# Designing a minibinder against a bacterial VRR-NUC domain-containing protein

Our target was a bacterial VRR-NUC domain-containing protein: MAEATPCTCPEINDQDWHNMDQNWTGKFFYFEDIPHVFNVPVGYDKKLQQMKADIQRKGYQPVNPDMVLYLPGTFQGRVMMEIKDPEQLDANVEQFDNARMLSRVFRGARKRLGDAISELKAFTQDRAHIDPVRIYFWQVTCPKCEKQRGGNKTVLFGRV

The starting minibinder was: GDDDDEFDEDEFLEMMRERAKHFSPEQQKMYKKNLDLFMNDPKIRKVVEDNHYLIEMYYKIIAQ

The predicted pose of the binder on its target:
């Protein structure tokens, strides 16, 4: 019998994130810019490892080391991780202000993320009566693990 | 259609050129750098090709 390669991607409870409406005002996020070529992030895994190492080296404390937010951009995007009550704020720390976050869990092929974005917008229109001003992505299932997990799981956060 | 998952370089570059018409002068510099990387770096080209279906989705949600 073929033995499955163990997946190390986090396990989440969908109920914590699906159709949720949270206040993230005051939360601190450590971020690093990630270069894009034609809107595609290049070196995503390496940048993620670099960000985690930088958080540790600077003495910041992650709130949830399994949660990494990705914000796409044209020439640069951002990877972000929440940190707890930093003693010093440097240029790579953002504090969210007036940040109502509506979230949904998407499970399916990555090429169908457009449907997930449409569903998130419908949810934010229903709950908050506006479109999100930014959409962050938490890639829970990495591409290498999709077969083991039976597909991709991504949490989308709409900041309203 | 049936060919939506395959990478068509000519179609892709035309789409990027159309987007670039609306770039500021500073963004035009970045576009030219992206084009050079895509054309001359095989590792970057492969990453872009493998993820080309994400590009349109991200473009639609990025604040311009």
């Amino acid at each position: 019998m073929a033995e499955a390669t163990p997946c190390t991607c986090p396990e989440i409870n969908d109920q914590d994130w699906h159709n949720m409406d949270q206040n993230w005002t005051g939360k601190f996020f450590y971020f690093e810019d990630i270069p894009h070529v034609f809107n595609v992030p290049v070196g995503y895994d390496k940048k993620l490892q670099q960000m985690k190492a930088d958080i540790q080296r600077k003495g910041y404390q992650p709130v949830n080391p399994d949660m990494v937010l990705y914000l796409p951009g044209t020439f640069q995007g951002r990877v972000m991780m929440e940190i707890k009550d930093p003693e010093q704020l440097d240029a790579n720390v953002e504090q969210f202000d007036n940040a109502r976050m509506l979230s949904r869990v998407f499970r399916g092929a990555r090429k169908r993320l457009g449907d997930a974005i449409s569903e998130l917008k419908a949810f934010t229109q229903d709950r908050a009566h506006i479109d999100p001003v930014r959409i962050y992505f938490w890639q829970v299932t990495c591409p290498k693990c999709e077969k083991q997990r039976g597909g991709n799981k991504t949490v989308l956060f709409g900041r309203v | 259609g049936d060919d939506d998952d395959e990478f068509d370089e000519d179609e892709f570059l035309e789409m990027m050129r159309e987007r670039a018409k609306h770039f500021s002068p500073e963004q035009q510099k970045m576009y030219k750098k992206n084009l050079d990387l895509f054309m001359n770096d095989p590792k970057i080209r492969k990453v872009v090709e493998d993820n080309h279906y994400l590009i349109e989705m991200y473009y639609k949600i990025i604040a311009q």

Every structure and change in binding here was predicted computationally, and none was confirmed by measurement.

## The binder's third helix and its neighbours

We began with Tyr31→Met + Val47→Met + Tyr58→Phe, and predicted affinity seemingly stayed about the same. Met31 kept tyrosine's contacts with target Phe38 and Phe75, Met47 reached target Val40 and Val42 more fully, and Phe58 added target Asn39. Binder Ile55, however, slipped off target Asn39 and Val40, perhaps cancelling those gains. The starting sequence remained our template, the best design so far.

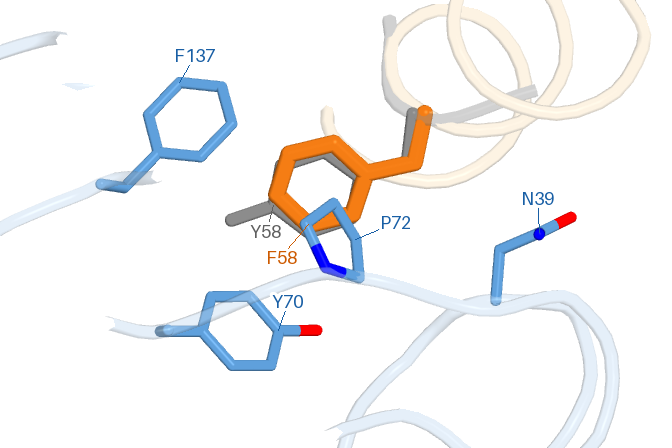
Tyr58→Phe beside target Asn39, Tyr70, Pro72 and Phe137, with the old side chain gray, the new one orange and the target's residues blue. Dashes in these pictures mark polar contacts in a single prediction; a bond that most other predictions lack is treated as absent in the text.

Here's my read on Ile55→Ala: probably a large gain in predicted affinity. Isoleucine had rested against target Asn39 and Val40, whereas alanine hardly reached that loop. Meanwhile, binder Leu13 met target Phe38, and binder Asn34 gained a hydrogen bond to the backbone of target His36. Removing bulk may have let the loop settle against the binder. This became the template.

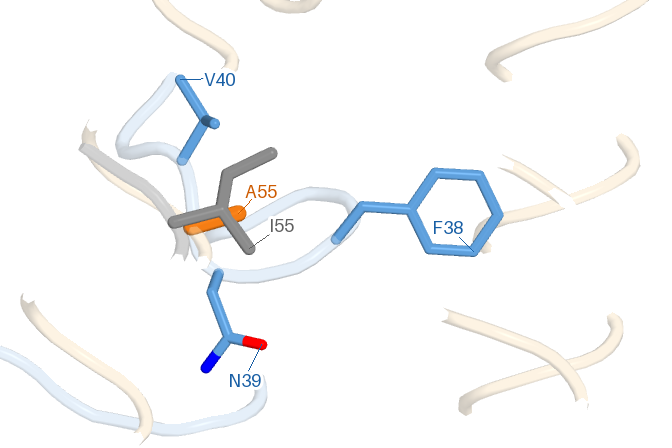
Ile55→Ala beside target Phe38, Asn39 and Val40.

For Phe23→Tyr + Ala55→Thr + Tyr58→Gln, the computed verdict was a decline in affinity. Tyr23 kept target Thr74 and Phe75 as partners. Thr55 hydrogen-bonded to the backbone of target Phe38, while Gln58 left target Phe137 and bonded to target Tyr70 and the Asn39 backbone. Renewed bulk at 55 may have outweighed those bonds, though no substitution was isolated.

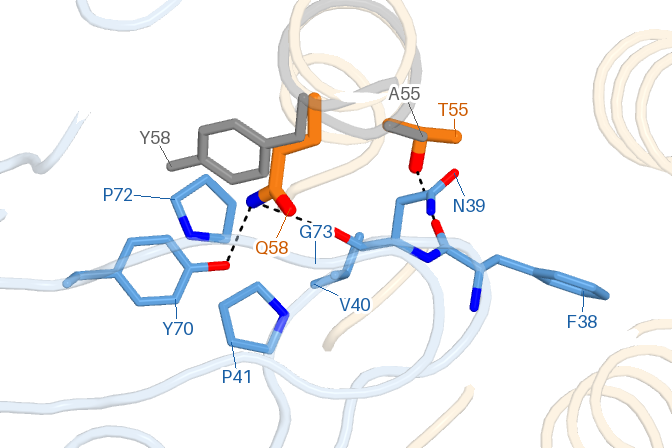
Tyr58→Gln and Ala55→Thr near target Phe38, Asn39, Tyr70 and Pro72.

The Met16→Asp + Tyr53→Glu + Met57→Thr design was predicted to be a far worse binder than the template. Asp16, in the first helix, put a charge against the ring of target Phe38. Glu53 lost tyrosine's contacts with target Arg110 and Lys111, and Thr57 only grazed target Leu113 and Gly114, where methionine had lain. Binder Asn34 also lost its bond to the target Phe38 backbone. These short, polar side chains probably covered the surface poorly.

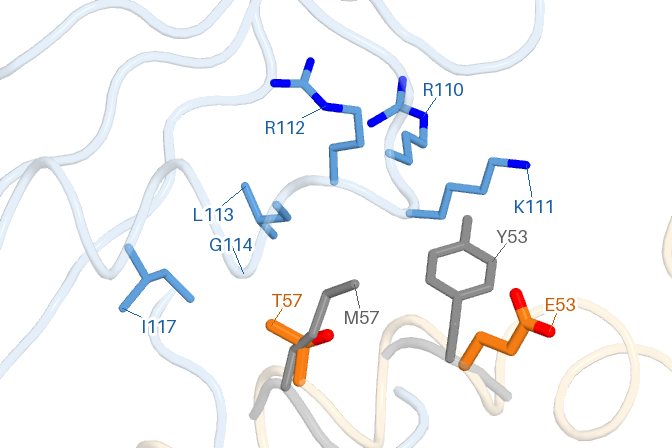
Met57→Thr and Tyr53→Glu near target Arg110, Lys111, Leu113 and Gly114.

## The target's exposed loops and nearby helix

With Phe23→Tyr alone, modelled affinity seemed unchanged. This binder loop residue kept target Phe75 but let go of Thr74, and its new hydroxyl found no target partner. We kept phenylalanine.

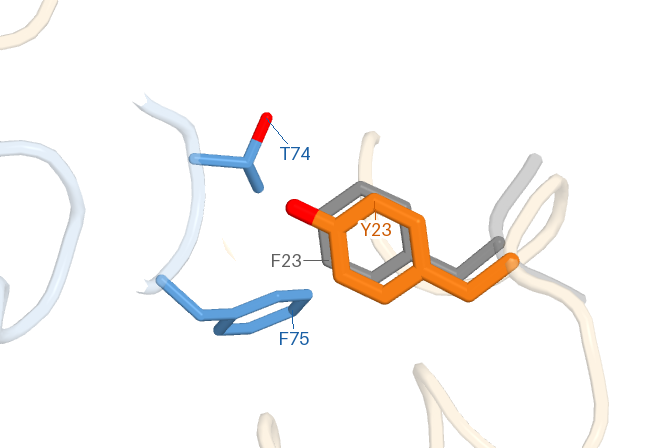
Phe23→Tyr beside target Thr74 and Phe75.

I read Phe12→Glu + Asn51→Asp + Met57→Phe as a probable loss in predicted affinity. Phe57 retained methionine's partners, and Asp51, like asparagine, only brushed target Val40. Glu12, though, gave up the first helix's aromatic contact with target Phe38, making it my main suspect.

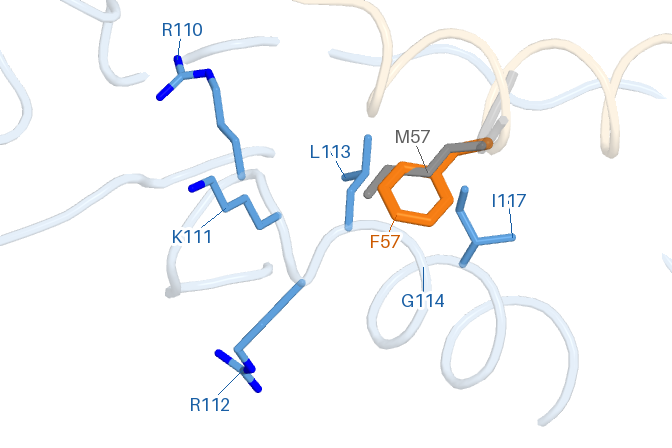
Met57→Phe near target Lys111, Leu113 and Gly114.

For Leu37→Tyr, in the second helix, the affinity prediction showed no real departure from the template. The larger ring reached target Val37, which leucine had only skimmed, but binder Tyr58 lost target Tyr70 and Phe137. That looked like an even trade, and leucine stayed.

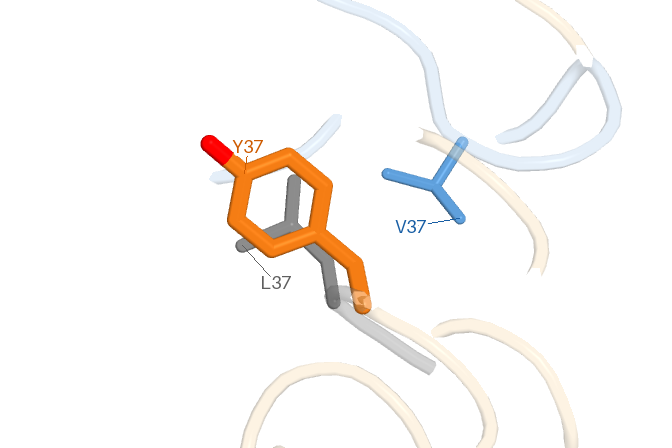
Leu37→Tyr beside target Val37.

Ala55→Leu gave a worse predicted binder than the template. Leucine pressed against target Asn39, which alanine had scarcely touched, and binder Asn34 lost its bond to target His36. That fitted the idea that this loop needed room.

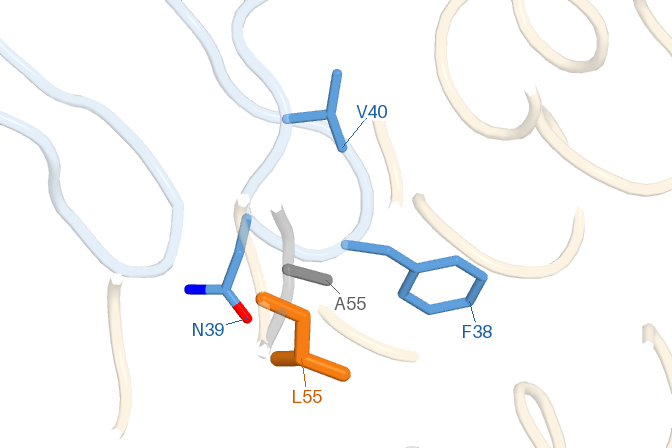
Ala55→Leu beside target Phe38, Asn39 and Val40.

With Val48→Ala, computed affinity appeared far lower. Valine, on the third helix, had nestled against target Val37 and Val40; alanine lost the first and hardly reached the second. New contacts elsewhere apparently could not replace that hydrophobic fit. So shrinking a side chain had opposite effects at 48 and 55, just two turns apart.

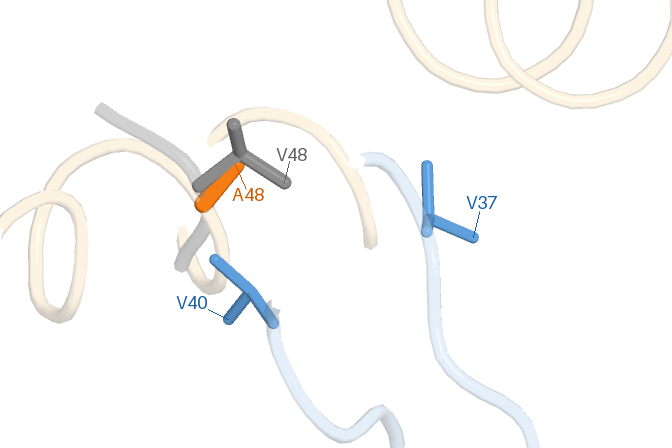
Val48→Ala beside target Val37 and Val40.

My read on Phe23→Thr + Gln27→Val + Met57→Phe was a large loss in predicted affinity. Val27 still met target Phe75, but Thr23 lost both that ring and target Thr74. The binder shifted position, leaving Phe57 without a steady partner. Since Phe57 had held its contacts earlier, I suspected the missing ring at 23, although the shift made blame hard to assign.

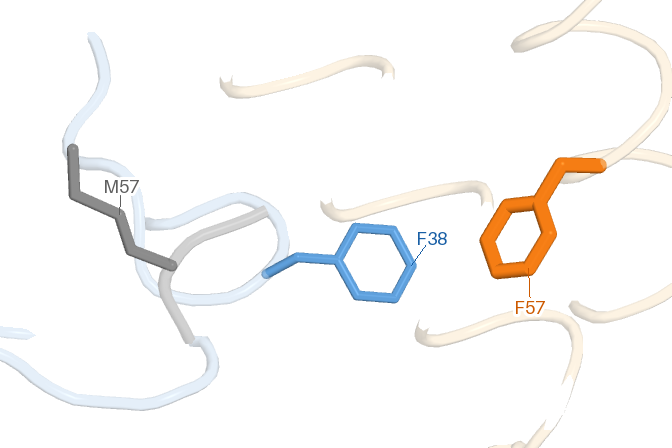
Met57→Phe with target Phe38, the old binder superimposed on the new pose.

The computed verdict on Tyr53→Trp was essentially unchanged affinity. Tryptophan kept target Arg110 and Lys111 and added Leu113, while contacts elsewhere came and went. Either ring seemed suited to lying along those long, basic side chains, and tyrosine stayed.

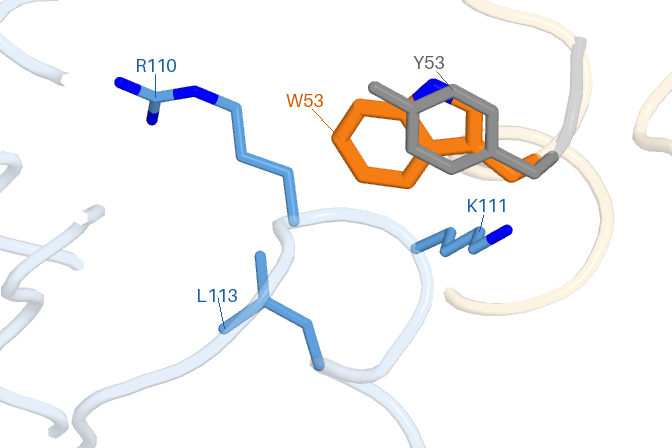
Tyr53→Trp beside target Arg110, Lys111 and Leu113.

Asp4→Gly + Met30→Arg + Leu35→Gly was predicted to bind about as well as the template. Position 4 hardly engaged the target either way. In the second helix, Arg30 kept target Phe75 and added a hydrogen bond to Gln76, while Gly35 surrendered most of leucine's contact with target Phe38. Those effects may have balanced, and none of the substitutions was kept.

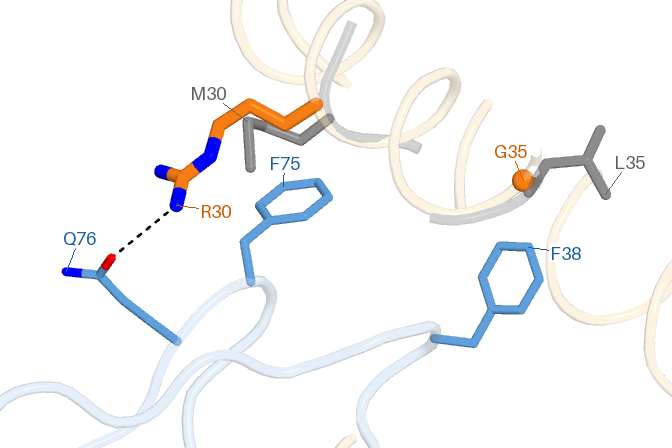
Met30→Arg and Leu35→Gly near target Phe38, Phe75 and Gln76.

## The binder's third helix and tail

Seemingly, Ala55→Val lowered the modelled affinity. Like leucine, valine leaned on target Asn39, and binder Asn34's bond to target His36 disappeared. That bond had also vanished in designs that held level, so crowding at 55 seemed the better explanation.

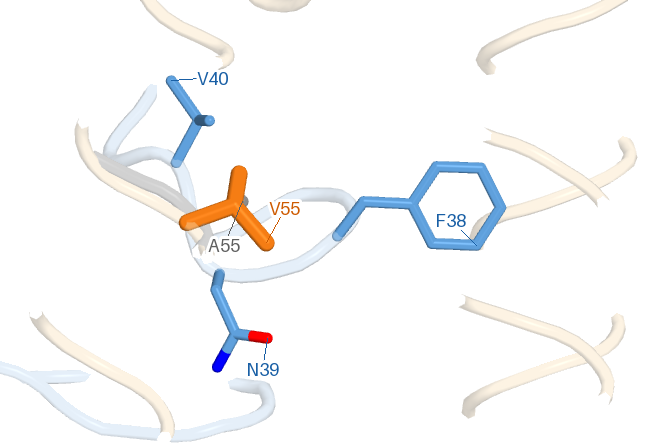
Ala55→Val beside target Phe38, Asn39 and Val40.

For Leu35→Met + Tyr59→Trp + Ile62→Val, I read the prediction as no real difference in affinity. Met35 preserved the contact with target Phe38, and Val62 those with target Pro72 and Gly73, as conservative swaps often do. Trp59 engaged target Asn39 more fully than tyrosine had, without evident benefit. The template stood.

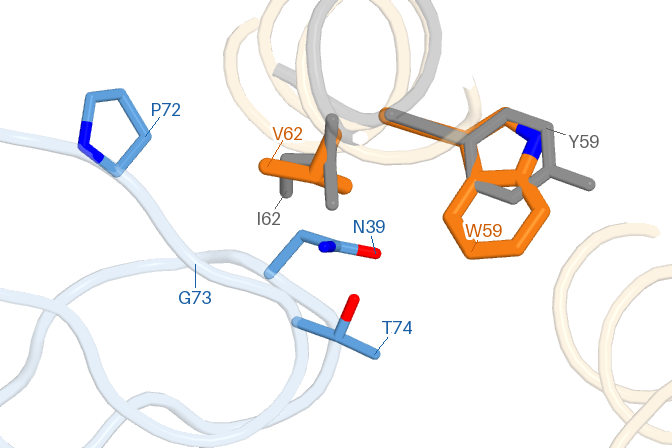
Ile62→Val and Tyr59→Trp near target Asn39, Pro72 and Gly73.

For Val47→Leu + Tyr58→Gln + Ile62→Pro, the affinity prediction was an improvement over the template. Leu47 settled onto target Val40 and Val42, which valine had only grazed. Gln58 exchanged target Tyr70, Pro72 and Phe137 for Asn39. In the tail, position 62 moved from target Pro72 and Gly73 to Val133 and Ile135, on a strand. Better hydrophobic coverage plausibly helped, but no single substitution could take the credit. All three entered the template.

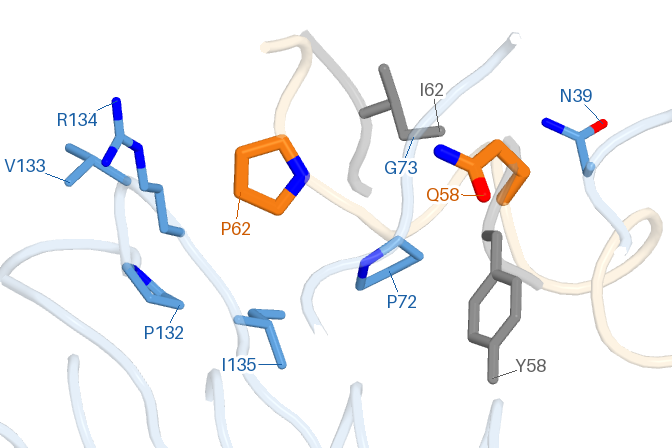
Tyr58→Gln and Ile62→Pro near target Asn39, Pro72, Val133 and Ile135.

Ile44→His + Asn51→Lys + Met57→Glu was predicted to be a far worse binder than that template. Ile44 had covered target Val37 and Val42, Asn51 had met target Val40, and Met57 had lain on target Leu113, Ile117 and Phe137. No reliable bound arrangement emerged, so the new contacts were unknown. Offering polar and charged groups to those greasy patches was a plausible cause.

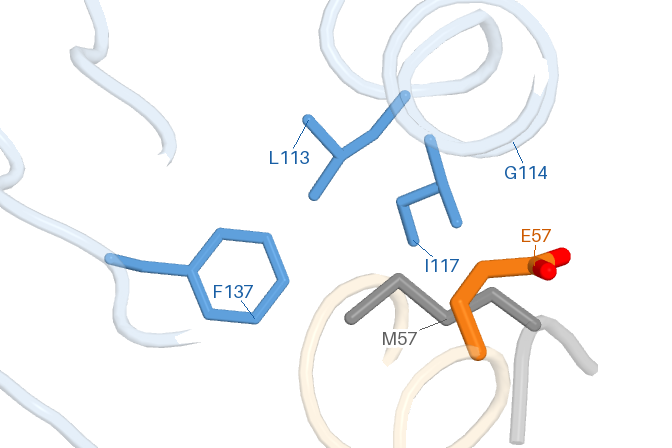
Met57→Glu with target Leu113, Gly114, Ile117 and Phe137.

With Ile61→Leu, predicted affinity seemed the same. Leucine, in the tail, retained target Pro72, Ile117 and Phe137 and added Ile135. Either isomer apparently covered the patch adequately, so isoleucine stayed.

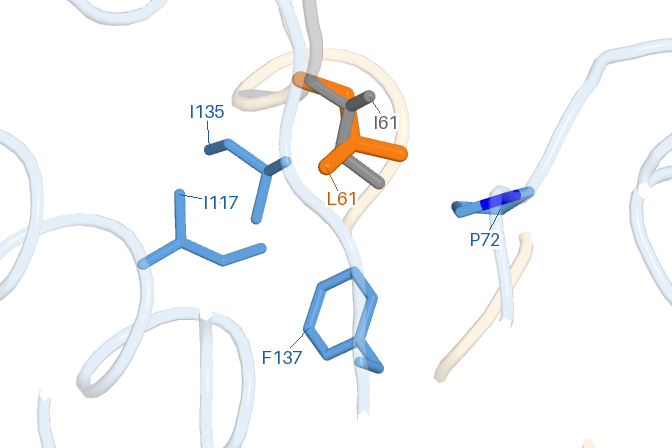
Ile61→Leu beside target Pro72, Ile117, Ile135 and Phe137.

## The whole interface

The best design carried Val47→Leu + Ile55→Ala + Tyr58→Gln + Ile62→Pro. Its interface was confidently modelled, and it was predicted to bind far better than the start.

Its sequence was: GDDDDEFDEDEFLEMMRERAKHFSPEQQKMYKKNLDLFMNDPKIRKLVEDNHYLAEMQYKIPAQ

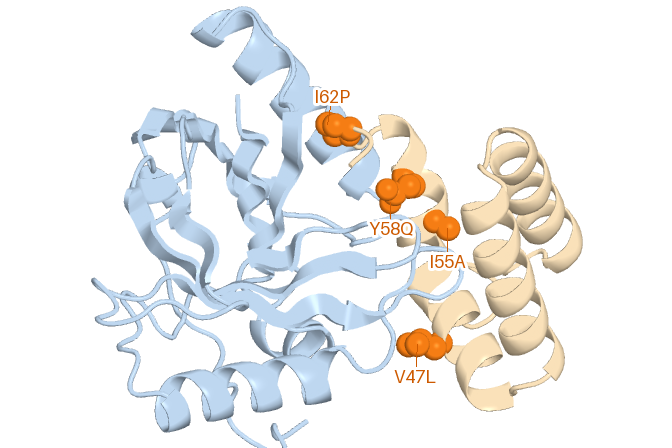
The final complex, with the target pale blue, the binder pale orange and side chains that differ from the start as orange spheres.

So what did this target want? The predictions favored a hydrophobic cradle for target Phe38, built from binder Phe12, Leu13, Met16, Tyr31, Leu35 and the binder's own Phe38, with binder Asn34 bonding to the target backbone. They also favored aromatic rings at binder 23, against target Phe75, and at binder 53, along target Arg110 and Lys111.

The clearest preferences lay on the binder's third helix: valine's bulk at 48, but a small alanine at 55. Binder Ile44, Met57 and Ile61 covered further hydrophobic patches, while Leu47, Gln58 and Pro62 were favored as a set.

The predictions argued against enlarging binder position 55 or shrinking 48. Less certainly, because those substitutions came in groups, they argued against removing the rings at 12, 23 and 53, or putting polar or charged side chains at 16, 44 and 57.